# Substitutions in a minibinder against a Bacteroidota cytoplasmic protein

The target is a cytoplasmic protein from Bacteroidota, or possibly one domain of it.

Target sequence: MEELHPEILKEICQVEMPFGKYKGTILADLPISYLEWFHRQGMPKGKLGMQLSTIYEIKLNGLMDLLAPIRGKVREEKMKRKVYRF

Starting design, a 69-residue minibinder: EEEEEEEEEELLRALFSQAIKYAAANGLSTESIRRLYYNFSHRMSSFMSRGEIRAKIRILRAIIEVLKQ

A model of the two together, with the target as the first chain:
């Protein structure tokens, strides 16, 4: 059985959609209807496909709340980098 | 085949228990996990695909690992 590395959960909270209608949107913020469209048509190949499949399943199963610690951590890291620039 | 299916369902059941434990330890609500477990338990009386079970296993494992740190 193929196992997901925990890093993918961090990725879906940071990585932006690289193309399409929602280009620039954080993957975790993509609407479920858009993810459903990919599910029906087939997910993209490679890493993006795994990322989209992961967030689709999380949203479908109602588990988005469990990402809160990751989303908070990601925001803290961005704030630290912003301060560090000074 | 049936043995493999039972092993995956048993694993998924164990992962629900672990997810509840670690979510609680992190101060998170366990409501979403308990709801999913309830839905899983009722879908056991009706057909659930291996793909659905495997997807849930993969996601719960990743979440548990993150919540462990």
């Amino acid at each position: 059985m193929e196992e997901l590395h925990p890093e993918i959960l961090k990725e879906i909270c940071q990585v932006e959609m690289p193309f399409g209608k929602y280009k620039g949107t954080i993957l975790a913020d993509l609407p479920i209807s858009y993810l459903e469209w990919f599910h029906r048509q087939g997910m993209p190949k490679g890493k993006l496909g795994m990322q989209l499949s992961t967030i689709y399943e999380i949203k479908l199963n109602g588990l988005m709340d469990l990402l809160a610690p990751i989303r908070g951590k990601v925001r803290e890291e961005k704030m630290k980098r912003k301060v560090y620039r000074f | 085949e049936e043995e493999e299916e039972e092993e995956e369902e048993e694993l998924l059941r164990a992962l629900f228990s672990q997810a509840i434990k670690y979510a609680a330890a992190n101060g998170l609500s366990t409501e979403s996990i308990r709801r999913l477990y309830y839905n899983f338990s009722h879908r056991m009386s009706s057909f659930m695909s291996r793909g659905e079970i495997r997807a849930k296993i993969r996601i719960l494992r990743a979440i548990i690992e993150v919540l462990k740190q």

The site is mostly helical. Target residues L4, P6, L9, I58, L63, L66, P69 and I70 provide a nonpolar surface, accompanied by polar residues such as E57, N61 and D65. The starting binder meets this surface chiefly through its third helix. All structures and effects on binding are a prediction model's estimates, presumably reasonable but not measured.

## A25E+S46A

With A25E+S46A, predicted binding is much weaker than for the starting design. Neither A25, in the binder's first helix, nor S46, in a loop, has a consistent contact with the target, and the mutant cannot be placed reliably. The contacts do not explain the loss.

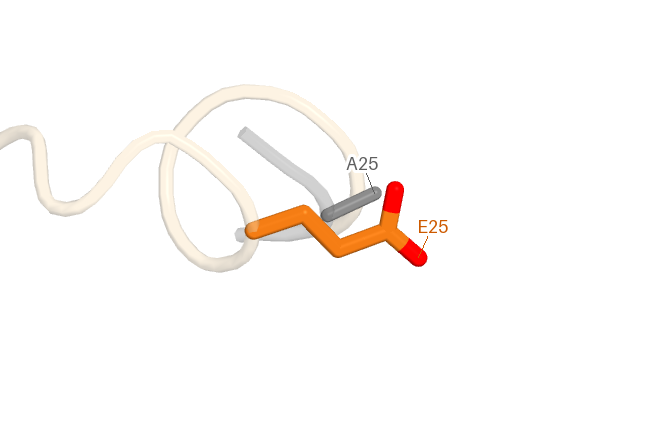
Binder substitution A25E, with the old side chain gray and the new one orange; target residues, blue in close-ups, are too distant to appear here. In every panel, a dashed line is a polar contact in that particular model; some don't hold up in repeat predictions, and the text doesn't count them.

## H42Q+K56S

The pair H42Q+K56S is predicted to diminish binding. Binder position 42, in helix 2, makes no lasting contact in either form. In helix 3, K56 both hydrogen-bonds to target N61 and lies against it, whereas serine keeps only the hydrogen bond. Lost packing from the shorter side chain may contribute, although H42Q cannot be excluded.

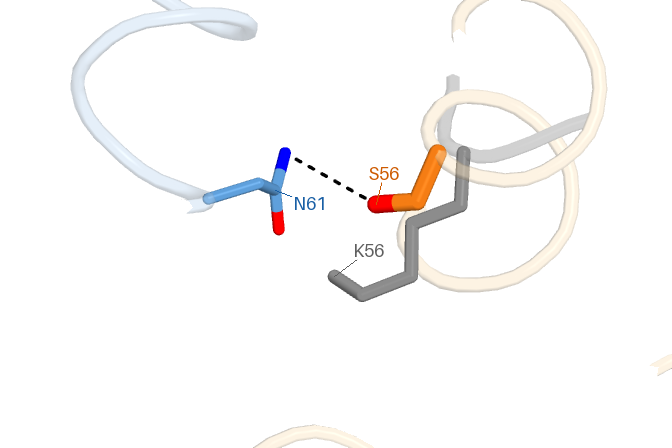
Binder substitution K56S beside target N61.

## L28I+E65L

Predicted binding is far weaker after L28I+E65L. Binder loop residue L28 originally rests on target L66 and P69, while E65 in helix 3 meets target P6. The mutant has no dependable binding geometry. Isoleucine branches nearer the backbone than leucine and may fit the loop poorly, but the removal of a charge at binder position 65 could also matter.

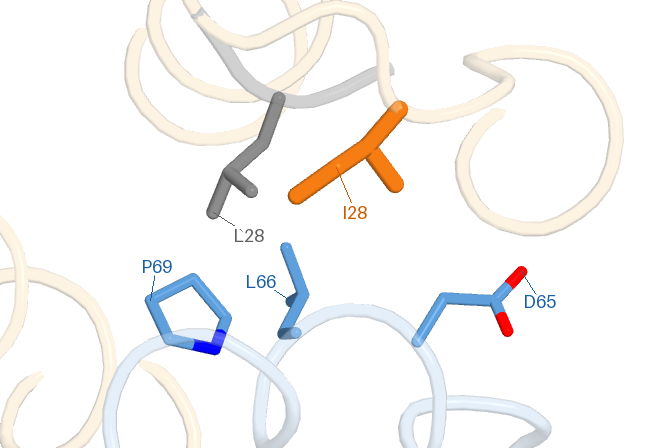
Binder substitution L28I with target D65, L66 and P69.

## K56N+R58W

Together, K56N+R58W are predicted to diminish binding sharply. Both alter contact residues in binder helix 3: K56 engages target N61, and R58 leans on target L4. A short amide and a rigid indole may be poor replacements for these long, flexible side chains, but the mutant's placement is too uncertain to show what happens to either contact.

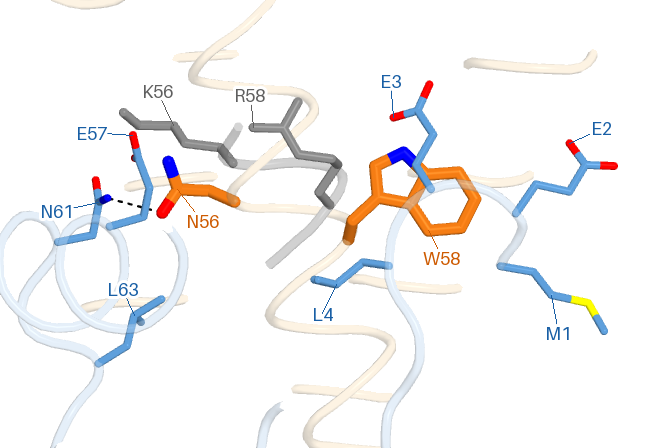
Binder substitutions R58W and K56N with target residues including L4, E57, N61 and L63.

## R54F+A62I

The R54F+A62I mutant has much weaker predicted binding. In binder helix 3, R54 only grazes target M1, whereas A62 sits against target L9. No reliable complex emerges for the mutant. Alanine lets a helix approach its partner closely, so crowding by isoleucine is a plausible cause, though it is not separated from the effect of the new phenylalanine.

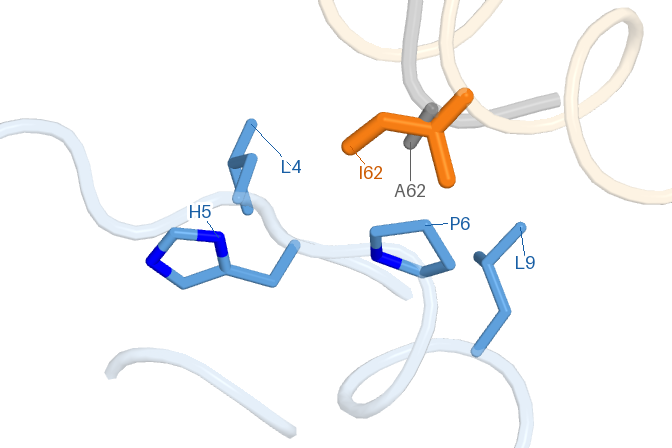
Binder substitution A62I with target L4, H5, P6 and L9.

## E8V+I57L

Introducing E8V+I57L is predicted to diminish binding greatly. Binder E8 in helix 1 and I57 in helix 3 both touch target M1, and neither replacement holds a target contact. Binder L36 also leaves target N61, and binder A55 leaves target E57. A new contact between binder R58 and target E2 apparently does not compensate.

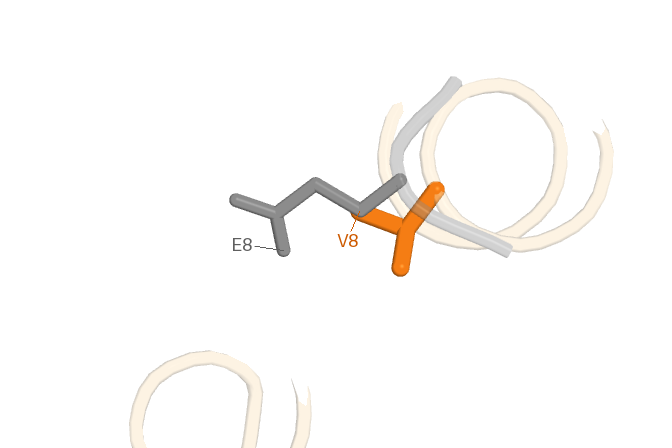
Binder substitution E8V, with the old binder superimposed on the new pose and no target residue near enough to draw.

## R54E+I63V

Predicted binding is weaker with R54E+I63V, both in helix 3. Binder I63 lies against target L63 and L66, while the smaller valine meets target L9 and L66. Binder position 54 reverses its charge and loses its marginal contact with target M1. Binder K56 also trades its hydrogen bond to target N61 for a salt bridge with target E57. Any of these changes could contribute.

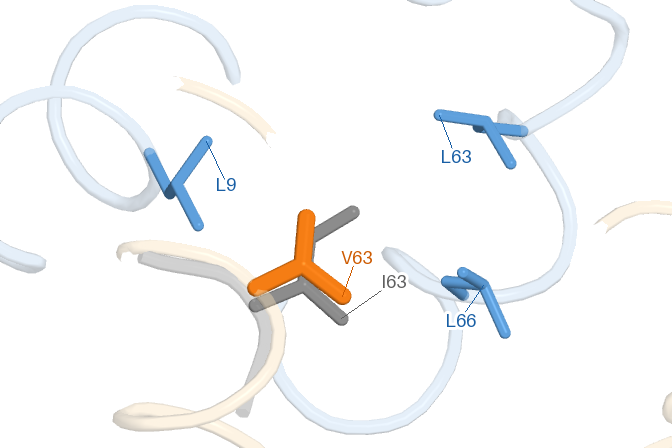
Binder substitution I63V among target L9, L63 and L66.

## L36V+I59R

For L36V+I59R, predicted binding is far weaker. Binder L36 in helix 2 normally covers target N61 and L63, and I59 in helix 3 covers target E57 and I58. The mutant's position on the target is unresolved. Arginine may bring a charge into largely nonpolar surroundings, at a cost that target E57 does not offset, while valine shortens the reach of helix 2.

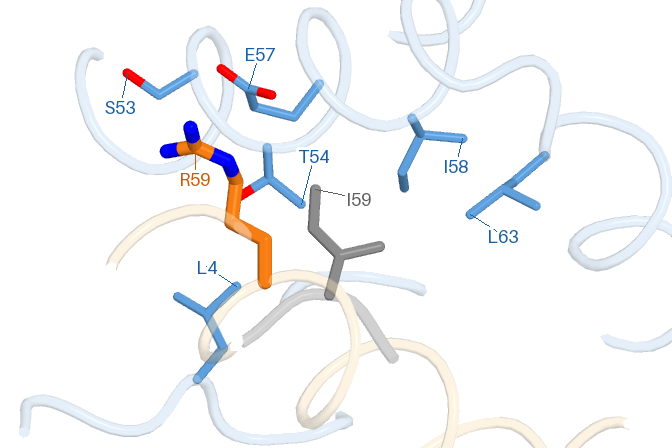
Binder substitution I59R, superimposed on the earlier design's pose, with target residues including L4, E57, I58 and L63.

## A23Y+I59Y

A23Y+I59Y leaves predicted binding essentially unchanged. In binder helix 1, A23 hardly reaches target L66, whereas Y23 hydrogen-bonds to its backbone and lies against target L66 and P69. Binder Y59 retains target E57 and I58, adds target L4, L9, T54 and L63, and hydrogen-bonds to E57.

The binder also shifts, gaining hydrogen bonds to target D65 and K73 but drawing its own L28 and I33 away from target L66. Gains and losses may cancel, and the starting design remains the best design so far.

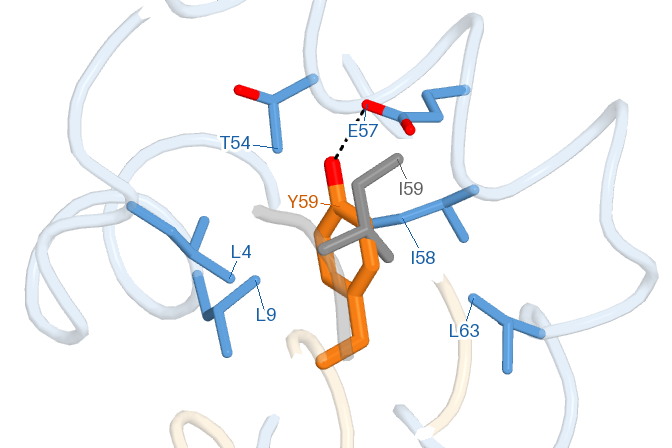
Binder substitution I59Y with target L4, L9, T54, E57, I58 and L63.

## R54E+I63A

R54E+I63A is predicted to diminish binding. Alanine at binder position 63 keeps target L66 but loses target L63, and E54 again has no stable partner on the target. Binder V66 and L67 gain contacts without rescuing the result. Both smaller residues at position 63 thus accompany a loss, suggesting that isoleucine fills the space better, but both mutants also carry R54E.

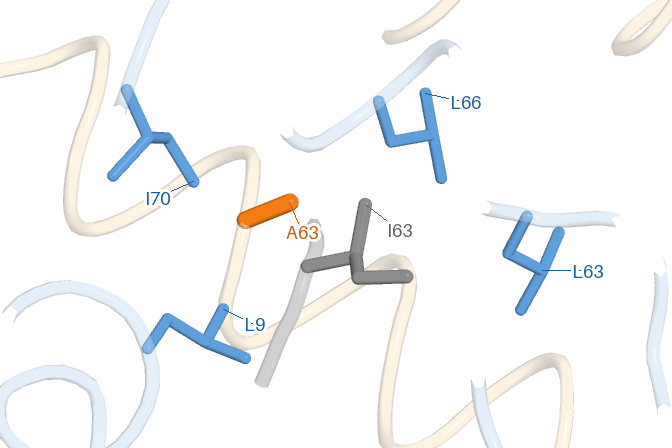
Binder substitution I63A with target L9, L63, L66 and I70.

## E1G+E52A

With E1G+E52A, predicted binding is stronger. Neither the binder's first residue nor position 52 in helix 3 consistently touches the target, before or after, so the contacts offer no explanation. Removing negative charge from a glutamate-rich binder might act indirectly. Both substitutions are carried forward in the new best design so far.

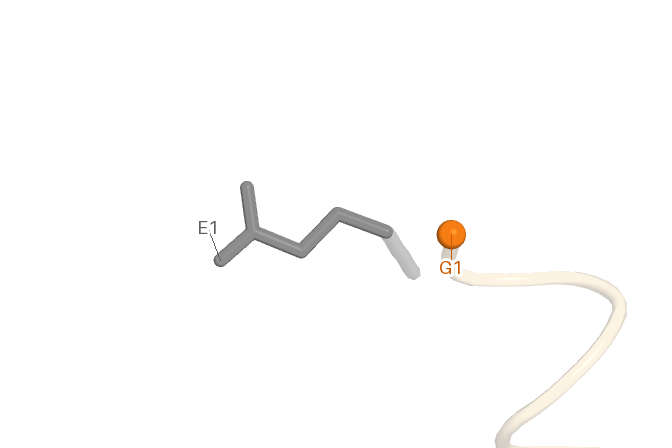
Binder substitution E1G, with no target residue close enough to be shown.

## I63V+V66I

I63V+V66I is predicted to diminish binding severely relative to the E1G+E52A design. In helix 3, binder I63 faces the target's leucines, and V66 rests on target P6 and I70. The mutant yields no trustworthy arrangement. Each substitution changes size by only a methylene group, which suggests that this part of the interface depends on shape as well as hydrophobicity.

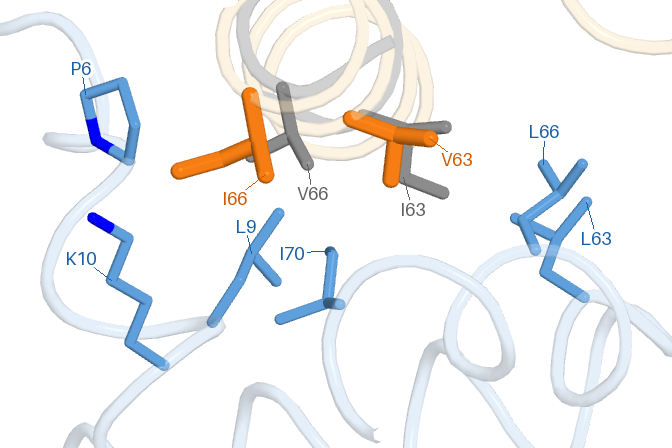
Binder substitutions V66I and I63V with target P6, L9, K10, L63, L66 and I70.

## L36F+Q69T

Predicted binding is much weaker for L36F+Q69T. Phenylalanine at binder position 36 meets target N61 and L63 just as leucine does, and the binder's last residue only brushes target K73 in either form. Target E57 gains a salt bridge with binder K56 and loses its contact with binder A55. These modest changes do not account for so large a drop.

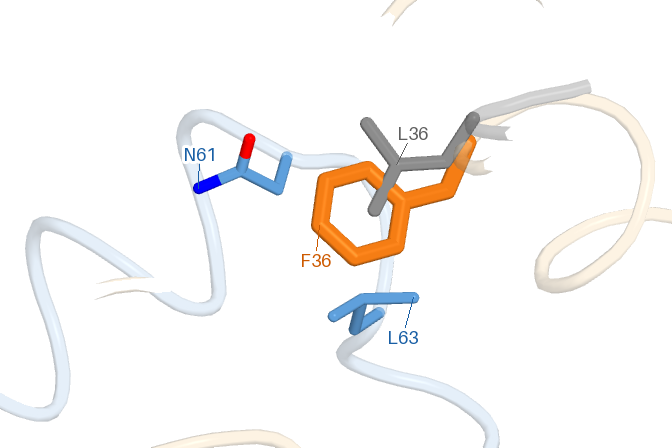
Binder substitution L36F beside target N61 and L63.

## E6R+K56E

The charge reversals E6R+K56E are predicted to boost binding greatly. Binder position 6, in helix 1, has no regular target contact in either form. E56 gives up the lysine's hydrogen bond to target N61 and instead lies against target N61 and L63. The binder shifts: its L28 and I33 leave target L66, while S32 and L36 in helix 2 settle against target D65, with which binder R35 forms a salt bridge.

The benefit plausibly comes from this repositioning, which gives an acidic target residue a complementary partner, although neither substitution is tested alone. Both are kept, and this mutant becomes the best design so far.

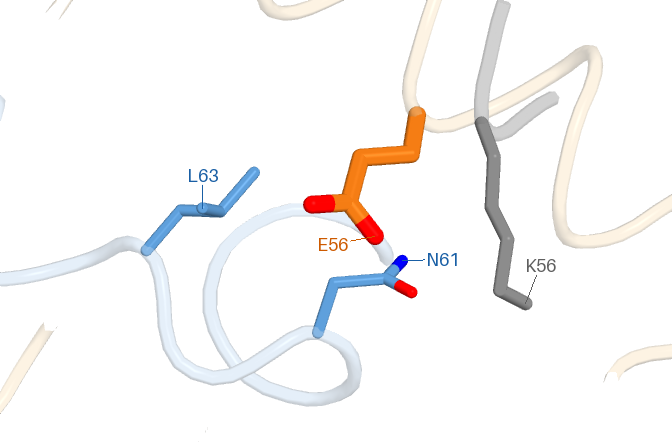
Binder substitution K56E with target N61 and L63.

## S41N+E56S

Against this new reference, S41N+E56S gives far weaker predicted binding. Binder position 41, in helix 2, has no persistent target contact before or after. S56 hydrogen-bonds to target N61 but lacks the glutamate's packing. Binder L28 and I33 return to target L66, and binder S32, R35 and L36 release target D65. The interface thus reverts toward its earlier arrangement, which may explain the loss.

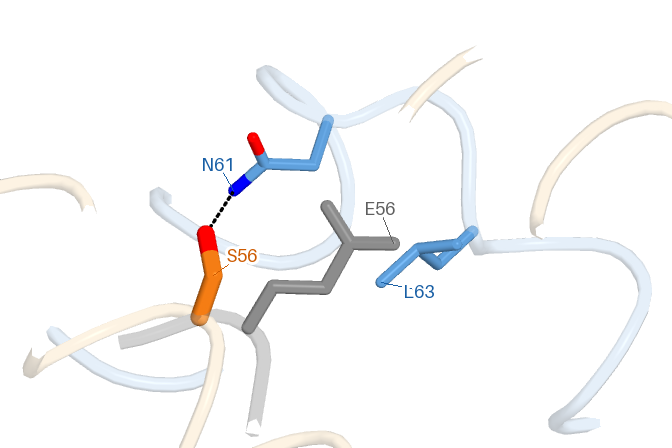
Binder substitution E56S next to target N61 and L63.

## N26H+E56S

N26H+E56S is predicted to diminish binding substantially. In helix 1, binder N26 skims target P69 and K73, and histidine skims only P69. Binder S56 scarcely reaches target E57 and N61, and the salt bridge from binder R35 to target D65 disappears again. Two large losses with different accompanying substitutions suggest that E56 helps hold the shifted arrangement, especially as both mutants retain R6.

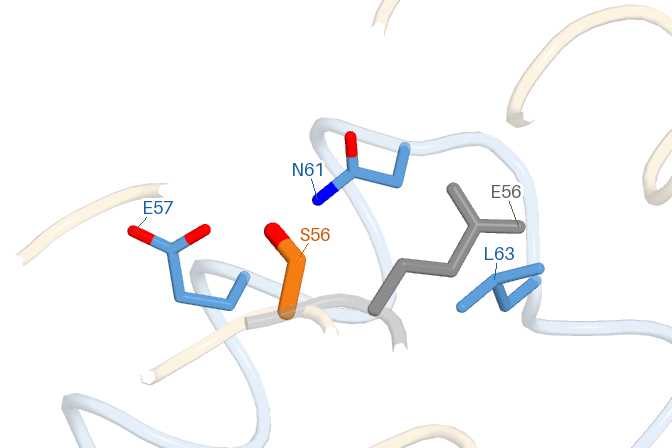
Binder substitution E56S with target E57, N61 and L63.

## A23W+Q69E

Predicted binding is weaker with A23W+Q69E. Tryptophan at binder position 23 presses on target L66 and P69, which alanine only grazes. However, binder Q69 in the best design so far makes a hydrogen bond to target K10 and a backbone hydrogen bond to target K73, and glutamate keeps neither. Target D65 gains binder N39 as a partner but loses binder S32 and R35. The lost polar interactions may outweigh the added aromatic packing.

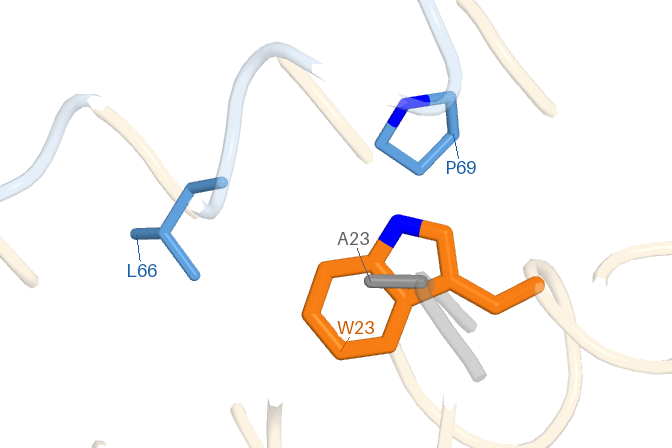
Binder substitution A23W against target L66 and P69.

## E1G+E6R+E52A+K56E

The best design overall combines E1G+E52A with E6R+K56E. Its predicted binding is much stronger than that of the starting design, and its interface is modelled with confidence.

Final sequence: GEEEEREEEELLRALFSQAIKYAAANGLSTESIRRLYYNFSHRMSSFMSRGAIRAEIRILRAIIEVLKQ

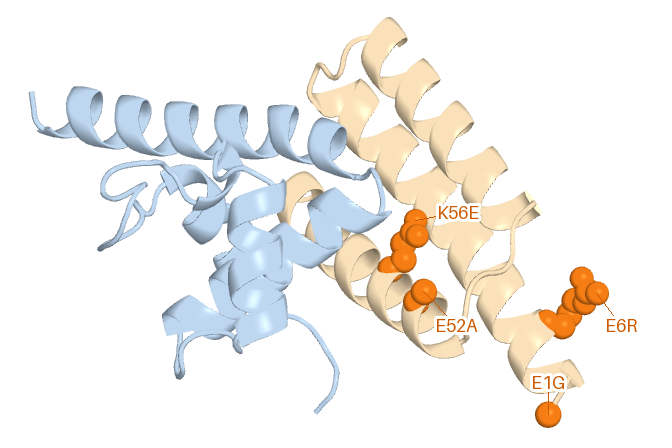
The whole final complex, with the target pale blue, the binder pale orange and the side chains that differ from the start as orange spheres.

## What this target wants from a binder

The predictions favor a closely fitted, nonpolar face on helix 3. Binder I59 covers target L4, E57, I58 and L63; binder A62 meets target L4 and L9; binder I63 meets target L9 and L66; and binder V66 covers target P6, L9, K10 and I70. Binder L60 and L67 extend this face. The favored pattern is a small residue at 62, isoleucine at 63 and valine at 66. Position 59 accommodates tyrosine, alongside A23Y, without a net gain.

Around this core, the predictions favor glutamate at binder position 56, against target N61 and L63, and leucine at 36, against target L63, D65 and L66. Polar side chains complete the interface: binder R35 pairs with target D65, binder R43 and R58 hydrogen-bond to the backbone of target N61 and E2 respectively, and binder Q69 engages target K10 and K73.

The predictions disfavor binders with serine or asparagine at 56, arginine at 59, isoleucine at 62, smaller residues at 63, or valine or phenylalanine at 36. Added aromatic contact at 23 brings no net benefit in the mutants that carry it. Because every mutant changes two positions, these preferences remain inferences, best supported where the pattern repeats, as it does at binder position 56.